# Designing an antibody Fv against an anti-sigma factor antagonist

Target, an anti-sigma factor antagonist from Actinomycetes (residues unprefixed): MPTPTIQERQIVEVGPRLDAGTVARLRPRLHAAVDSGAGDMVVDCSRLEMIDATGLGVLVGTHRRALRAERRLVLRDVPPRVMRLLAITRLHRVLRVEVPAAAAA

Starting Fv (heavy chain H:, light chain L:, each numbered sequentially): VH: EVQLVESGGGLVQPGGSLRLSCAASGFPFSLYIIHWVRQAPGKGLEWVASIIILFGTKYYADSVKGRFTISADTSKNTAYLQMNSLRAEDTAVYYCARSALNPNLAHAFDYWGQGTLVTVSS VL: DIQMTQSPSSLSASVGDRVTITCRASQSIGNDLAWYQQKPGKAPKLLIYSASTLQSGVPSRFSGSRSGTDFTLTISSLQPEDFATYYCQQTGSPTLEGITFGQGTKVEIK

Folding the sequences together gives this model.
């Protein structure tokens, strides 16, 4: 259990798709979460199977919104195929990806 | 009715410059990757440069780094290849092609233009 | 960097023949390989992506397969419109700077 002296992280799960077919529902949810919370905002990507350019744009837009609110957006449990897409776009240099301790070596 | 139309090719002297255009229609341009691929007369295909339109991410083949610049103007649905310090070995037909930016399809060039010829000759 | 070795460089065949073209990757690329057809004076056309998935509108006589780092394009019964040059393309590099094509296989009429 985190200590009471550190704000708990806000966690928002994204479904199997973050793409052109889902962004109209997901963008307002992510932005509202940034606007209404405090501390780091964690986007749980463990169930993410599909992301396209529109979905990546939503993550970047959410990241920028978090910066304006003096918060950090953190991506958790990013699947390997999505990580390759972040690398190809060089968005891995912009978006913060949480890395498990075993993989961080 | 996806279309990619290259233009701007021609005859140029060594050391000269040309700007190629790739006009796109029939698809959401900003959501794609645009590639330039060239083919010297009688030779195979050689990748030259790519731009991931939405993020402005650019990649170049070693043979053209420092001399060629890829760019895009989303208001015109057009990608460009600025070619400077041209050499005889740059003589080729230049094609533009697209690929989708997603984990399943980002690798294949599913539509190509018909090409524009660049001849670098004294 | 990943190199693609395509063989043969050319072949002669008759209409109705089974034709096989091979690409070998210098290292593992999973299923990240595409095949293209190019006719003289025309742009390349995508035939197969992800090693074995047929692009929409491509005849079913074309097929692709993988065994380790060896990839095969097969034309089960060659048609007159299939006389062309075929290229493989690896797409498995972690960056787009690794995009490479095989050197091509010209399929000619016998």
């Amino acid at each position: 259990m985190p200590t009471p002296t550190i704000q708990e992280r806000q966690i928002v799960e994204v479904g199997p798709r973050l793409d052109a077919g889902t962004v109209a529902r997901l963008r307002p949810r992510l932005h509202a979460a940034v606007d209404s919370g405090a501390g780091d905002m964690v986007v749980d990507c463990s169930r993410l199977e599909m992301i396209d350019a529109t979905g990546l744009g939503v993550l970047v837009g959410t990241h920028r919104r978090a910066l304006r609110a003096e918060r950090r957006l953190v991506l958790r449990d990013v699947p390997p195929r999505v990580m390759r897409l972040l690398a190809i776009t060089r968005l891995h240099r912009v978006l913060r990806v949480e890395v498990p301790a075993a993989a961080a070596a | 009715e996806v279309q990619l139309v290259e233009s701007g090719g021609g005859l140029v002297q060594p050391g000269g410059s040309l700007r190629l255009s790739c006009a796109a229609s029939g698809f959401p341009f900003s959501l794609y990757i645009i590639h330039w691929v060239r083919q010297a007369p009688g030779k195979g295909l050689e990748w030259v440069a790519s731009i991931i339109i939405l993020f402005g991410t650019k990649y170049y083949a070693d043979s053209v780094k420092g001399r060629f610049t890829i760019s895009a103007d989303t208001s015109k649905n057009t990608a460009y290849l600025q070619m400077n310090s041209l050499r005889a070995e740059d003589t080729a037909v230049y094609y533009c092609a697209r690929s989708a930016l997603n984990p399943n399809l980002a690798h294949a060039f599913d539509y190509w233009g018909q090409g524009t010829l660049v001849t670098v000759s004294s | 960097d990943i190199q693609m070795t395509q063989s043969p460089s050319s072949l002669s065949a008759s209409v109705g023949d089974r034709v096989t073209i091979t690409c070998r990757a210098s290292q593992s690329i999973g299923n990240d390989l595409a095949w293209y057809q190019q006719k003289p004076g025309k742009a390349p056309k995508l035939l197969i992506y992800s090693a074995s998935t047929l692009q929409s509108g491509v005849p079913s006589r074309f097929s692709g397969s993988r065994s380790g780092t060896d990839f095969t394009l097969t034309i089960s019964s060659l048609q007159p419109e299939d006389f062309a040059t075929y290229y493989c393309q690896q797409t498995g590099s972690p960056t787009l700077e690794g995009i490479t094509f095989g050197q091509g296989t010209k399929v000619e009429i016998k």

All structures and outcomes here are computed predictions, and none has been tested by experiment.

## CDR-H3 and the edges of the interface

Problem 1. What does the replacement H:H107F in CDR-H3 do to the starting design?

Solution. It is predicted to boost binding, and the variant becomes the current lead. Histidine only grazes target R84, whereas phenylalanine rests against the helical residues R84, L85 and I88. A nonpolar ring probably suits this largely hydrophobic patch, even though H:L101 loses contact with L56.

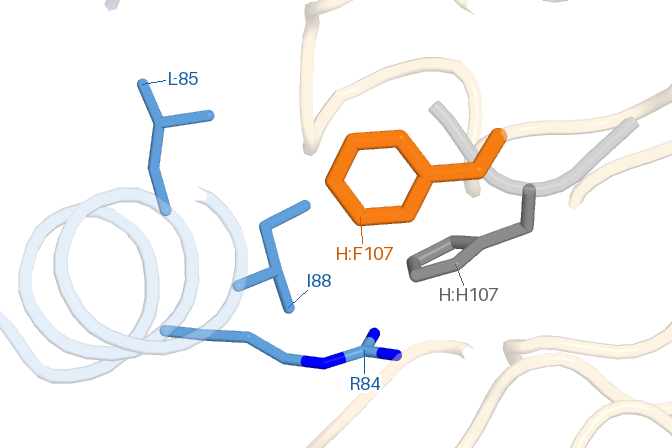
H:H107F beside target R84, L85 and I88, with the old side chain gray, the new one orange and target residues blue. Only one of the repeated predictions is pictured each time, with dashes for its possible hydrogen bonds; the text counts only contacts that most of the models share.

Problem 2. How does the current lead respond to H:I52H, H:L54M, H:P103K and L:P94D together?

Solution. Predicted affinity falls sharply. Beforehand, H:I52 meets I88 and T89, H:L54 meets A53, H:P103 meets R81 and L85, and L:P94 skims the target. The variant cannot be placed reliably, so its contacts are unknown and no single replacement can be blamed.

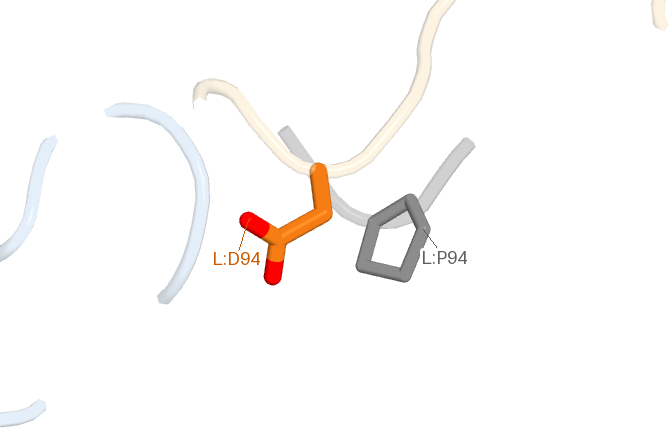
L:P94D, with the variant laid onto the earlier pose and no target residue close enough to draw.

Problem 3. Does H:S30N in CDR-H1 matter?

Solution. It is predicted to be neutral and is not kept. Neither small polar residue makes lasting contact with the target.

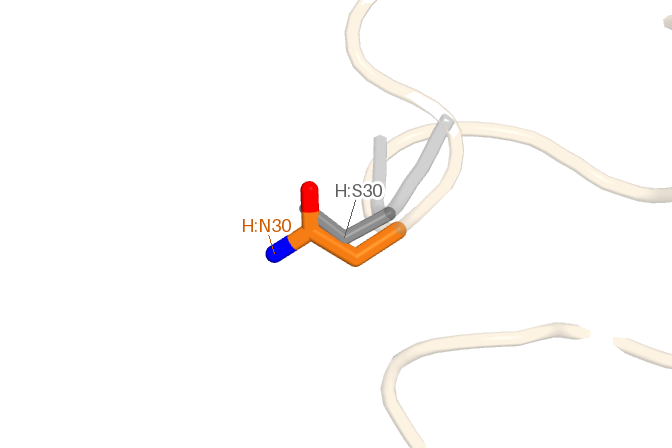
H:S30N, with no target residue close enough to draw.

Problem 4. What follows from L:T95W in CDR-L3?

Solution. Predicted affinity is lower, so the current lead stays. Threonine brushes I88, while the much larger tryptophan lies against A87 and H92. These added contacts do not explain the loss.

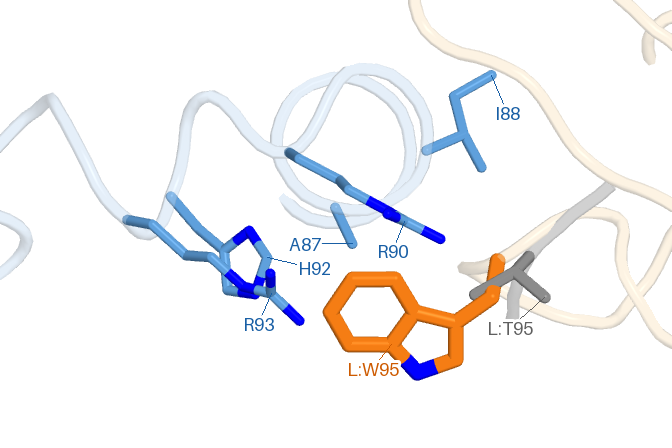
L:T95W with target A87, I88, R90, H92 and R93.

## CDR-H2 and CDR-H3

Problem 5. What is the joint effect of H:I52V, H:L101R, H:N104G and H:F107I?

Solution. The set is computed to be strongly unfavorable. It alters the side chains that cover A53, L85, I88 and T89 and removes the amide that hydrogen-bonds to R81. Arginine may fit poorly in the nonpolar site of H:L101, but the variant has no trustworthy pose and the causes cannot be separated.

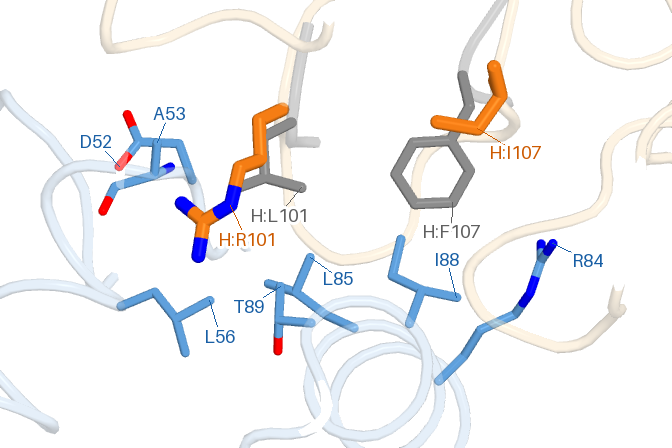
H:L101R and H:F107I laid onto the earlier pose, with target D52, A53, L56, R84, L85, I88 and T89.

Problem 6. How does H:P103A in CDR-H3 fare?

Solution. Predicted affinity rises, and this variant takes over as the current lead. Proline sits against R81 and L85. Alanine touches R81 and V82, and its backbone hydrogen-bonds to R81 and to the backbone of I51 in a target loop. Unlike proline, alanine has a backbone NH to donate, which plausibly allows this pairing. Elsewhere, H:N102 gains contact with D52, and L:D32 forms a salt bridge with R81.

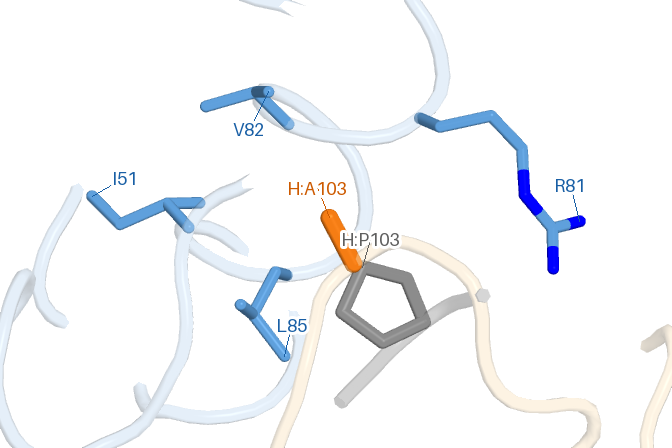
H:P103A with target I51, R81, V82 and L85.

Problem 7. What happens with H:K58G in CDR-H2?

Solution. It is predicted to diminish binding greatly and is discarded. The backbone of H:K58 hydrogen-bonds to R90, which glycine hardly reaches. Neighboring H:T57 also loses its hydrogen bond and side-chain contact with T89. Glycine's flexibility probably unsettles the segment that presents these groups.

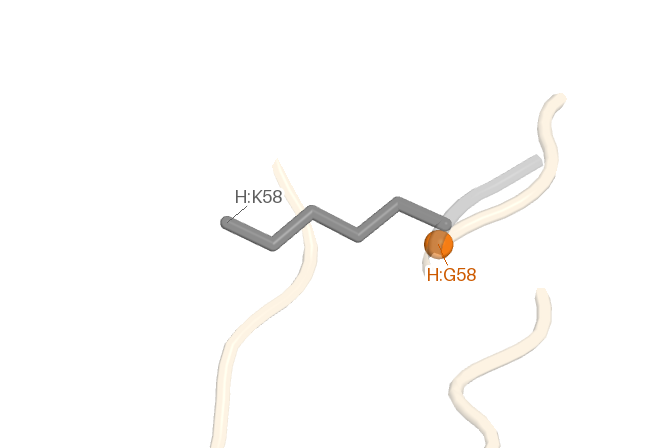
H:K58G, with no target residue close enough to draw.

Problem 8. Does H:A108N in CDR-H3 change the prediction?

Solution. Predicted affinity is essentially unchanged, and the current lead stands. Neither residue steadily touches the target. H:N104 loses a hydrogen bond to the E49 backbone and H:F107 loses contact with L85, at no evident cost.

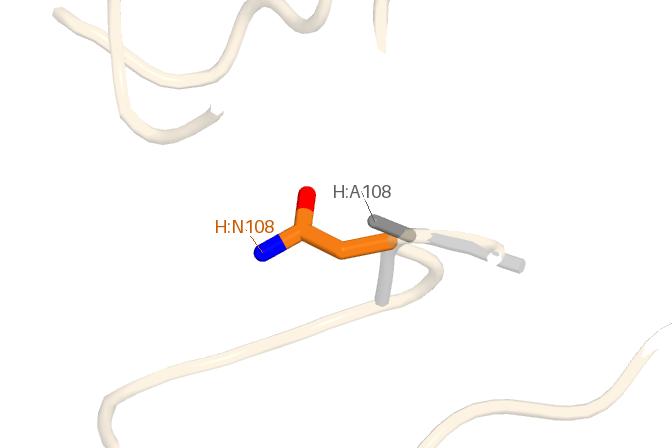
H:A108N, with no target residue close enough to draw.

## The surface from target R84 to L91

Problem 9. What comes of combining H:T57V, H:F107V, L:S93N and L:L96A?

Solution. The combination is predicted to be deleterious and is dropped. H:V57 keeps contact with R90 but has no hydroxyl to bond to the T89 backbone. The smaller H:V107 and L:A96 both leave I88, while L:N93 trades a backbone hydrogen bond to R84 for contact with I88. The hydrogen bonds from H:A103 to R81 and H:N104 to E49 also disappear. Any of these losses could contribute.

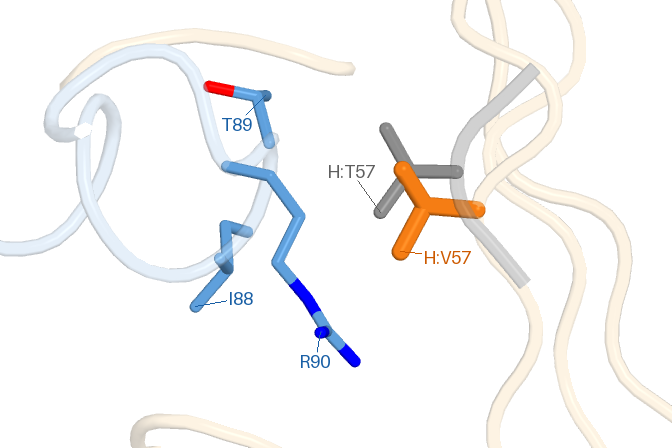
H:T57V with target I88, T89 and R90.

Problem 10. What does H:L101F do in CDR-H3?

Solution. Predicted affinity falls, so leucine stays. Leucine fits against A53, L56, L85 and T89 and forms a backbone-to-backbone hydrogen bond with A53. Phenylalanine also reaches D52 and I88 but loses that bond, and A53 exchanges its contact with H:L31 for one with H:F55. The bulkier ring may push the loop out of bonding position.

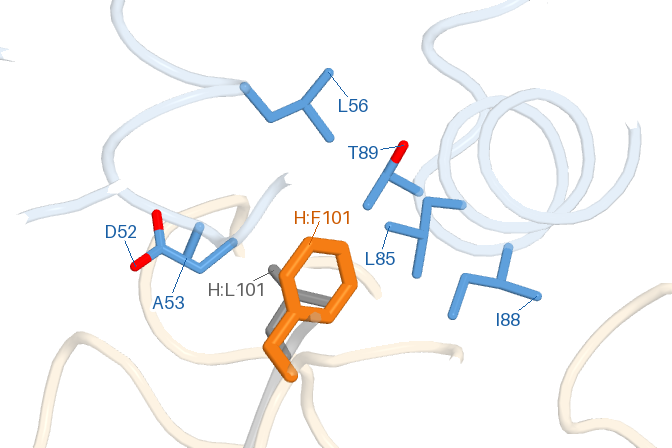
H:L101F with target D52, A53, L56, L85, I88 and T89.

Problem 11. How do H:F55H, H:F107V, L:S93N and L:P94Q fare as a group?

Solution. Predicted affinity is much lower, and the group is rejected. H:H55 keeps T89 and L91 but gives up L56, and H:V107 leaves R84, L85 and I88. L:N93 loses the backbone bond to R84, while L:Q94, like proline, only skims the target. H:L54 also parts from A53, and H:T57 from T89. Thinner hydrophobic coverage is a plausible cause, though this round isolates no replacement.

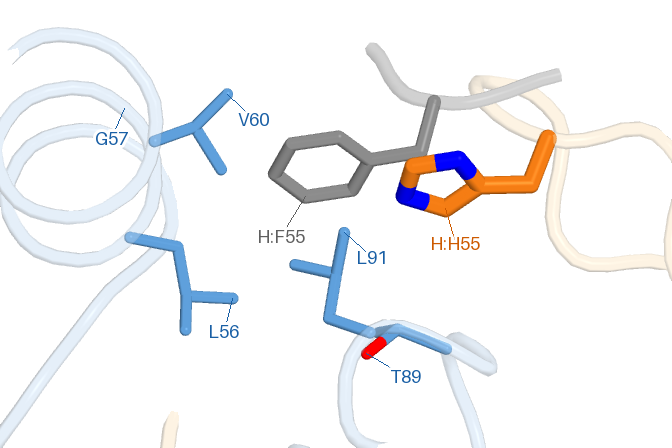
H:F55H with target L56, G57, V60, T89 and L91.

Problem 12. What is the effect of H:T57R in CDR-H2?

Solution. It is computed to be unfavorable and is not carried forward. Arginine still touches T89 and R90, but the hydrogen bond to the T89 backbone is gone, and H:Y59 loses contact with R90. Valine also lacks this bond in round 9, which suggests that threonine's short, hydroxyl-bearing side chain suits the site.

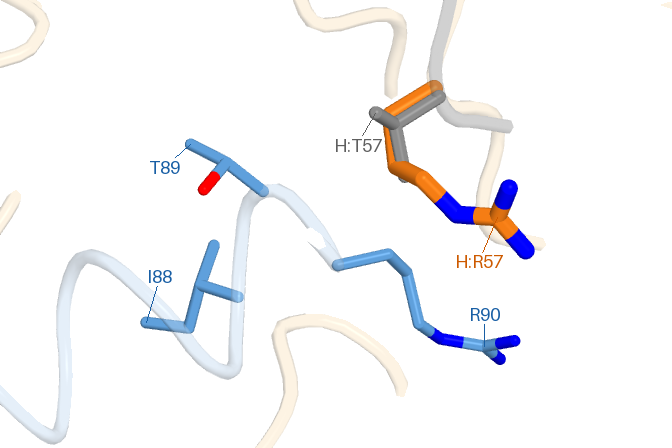
H:T57R with target I88, T89 and R90.

## Around target A53, R81 and R84

Problem 13. What results from H:P28T and H:L31N in CDR-H1, together with H:A100L and H:A108I in CDR-H3?

Solution. The set is predicted to be beneficial and becomes the current lead. H:N31 touches A53 more lightly than leucine does, and the other positions make no steady target contact before or after. H:L101 loses L85 and T89, and H:A103 loses its hydrogen bond to R81. The contacts therefore do not explain the gain. Loop shape might, but no single replacement can be credited.

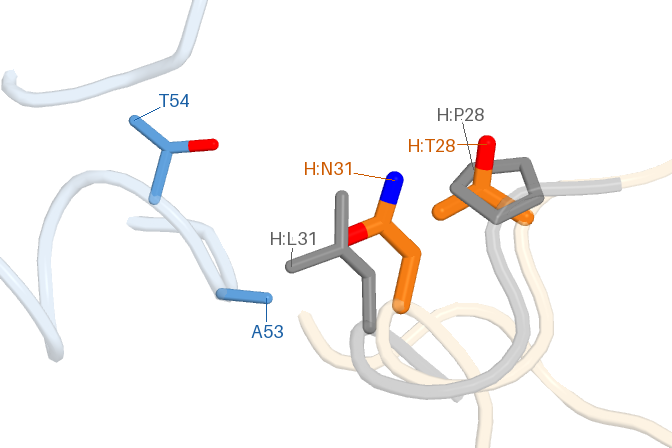
H:L31N and H:P28T with target A53 and T54.

Problem 14. How does L:D32E in CDR-L1 compare?

Solution. It is predicted to be neutral, and aspartate is retained. Aspartate forms a salt bridge with R81, while the longer glutamate reaches both R81 and R84. Either acid suits these arginines, and the added bridge may be offset by the cost of ordering a more flexible side chain.

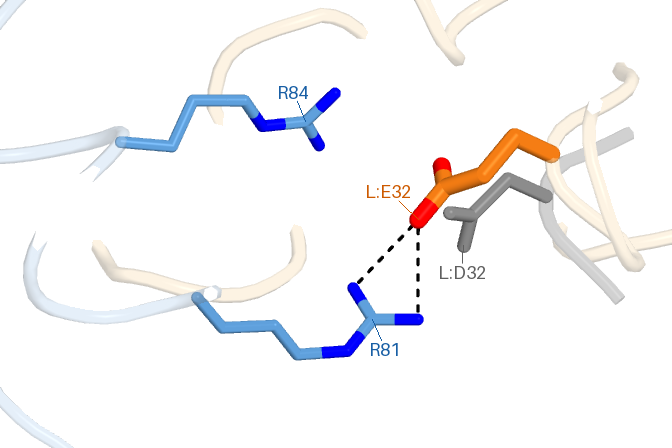
L:D32E with target R81 and R84.

Problem 15. What does H:L101Q do in CDR-H3?

Solution. Predicted affinity falls steeply, leaving the current lead in place. Glutamine preserves the backbone bond and contact with A53 but loses L56. Its polar amide is probably a poor match for this nonpolar site. Together with round 10, this suggests that both shape and hydrophobicity matter here.

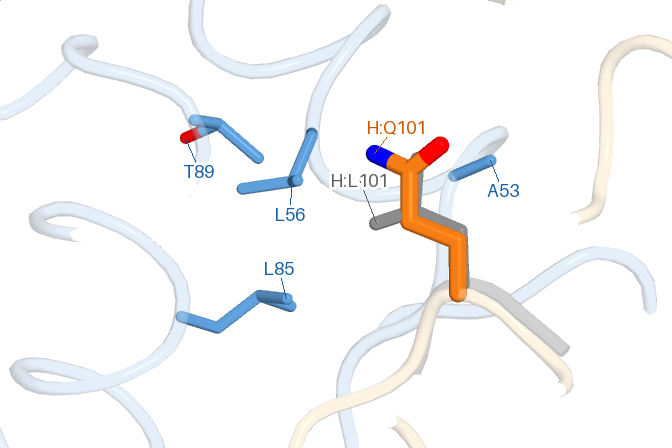
H:L101Q with target A53, L56, L85 and T89.

Problem 16. What does L:G92N in CDR-L3 bring?

Solution. Predicted affinity stays about level, and the replacement is not adopted. Glycine lightly touches R84, whereas asparagine hydrogen-bonds to it through the backbone. R84 already has light-chain backbone partners, so another may add little.

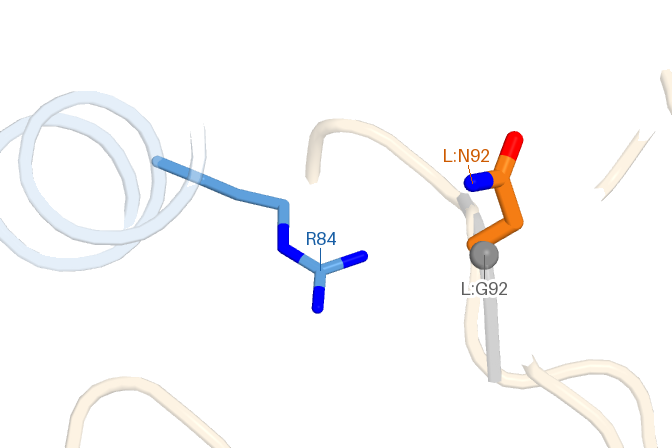
L:G92N with target R84.

## The whole interface

The best design is the lead from round 13, carrying H:P28T, H:L31N, H:A100L, H:P103A, H:H107F and H:A108I. Its predicted affinity is much higher than that of the starting design, and its interface is modelled with confidence.

Final Fv: VH: EVQLVESGGGLVQPGGSLRLSCAASGFTFSNYIIHWVRQAPGKGLEWVASIIILFGTKYYADSVKGRFTISADTSKNTAYLQMNSLRAEDTAVYYCARSLLNANLAFIFDYWGQGTLVTVSS VL: DIQMTQSPSSLSASVGDRVTITCRASQSIGNDLAWYQQKPGKAPKLLIYSASTLQSGVPSRFSGSRSGTDFTLTISSLQPEDFATYYCQQTGSPTLEGITFGQGTKVEIK

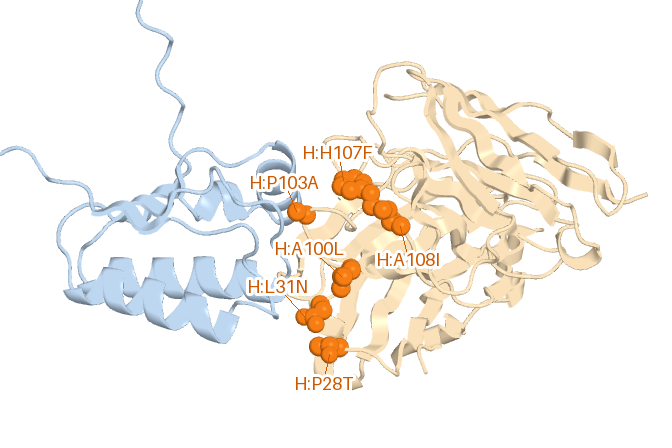
The final complex, with the target pale blue, the binder pale orange and side chains that differ from the start as orange spheres.

## What this target wants from a binder

The predictions favor hydrophobic side chains over the target's helices. Leucine at H:101 covers A53 and L56 while keeping its backbone bond to A53, and phenylalanine at H:107 covers R84 and I88. H:I52, H:L54, H:F55 and L:L96 complete this surface, although their individual contributions are not isolated.

Around that surface, the predictions favor hydrogen bonds involving the backbone. Alanine at H:103 allows pairing with I51. In CDR-H2, the hydroxyl of H:T57 bonds to the T89 backbone, H:Y59 to the I88 backbone, and the backbone of H:K58 to R90. On the light chain, either acid serves at L:32 opposite R81, and the backbones of L:T91 and L:S93 hold R84.

The predictions disfavor glutamine or phenylalanine at H:101, proline at H:103, glycine at H:58, arginine at H:57 and tryptophan at L:95, as well as the tested combinations that shrink H:F107. Extra contacts alone do not raise predicted affinity, so preserving the nonpolar fit and the backbone bonds appears the better guide.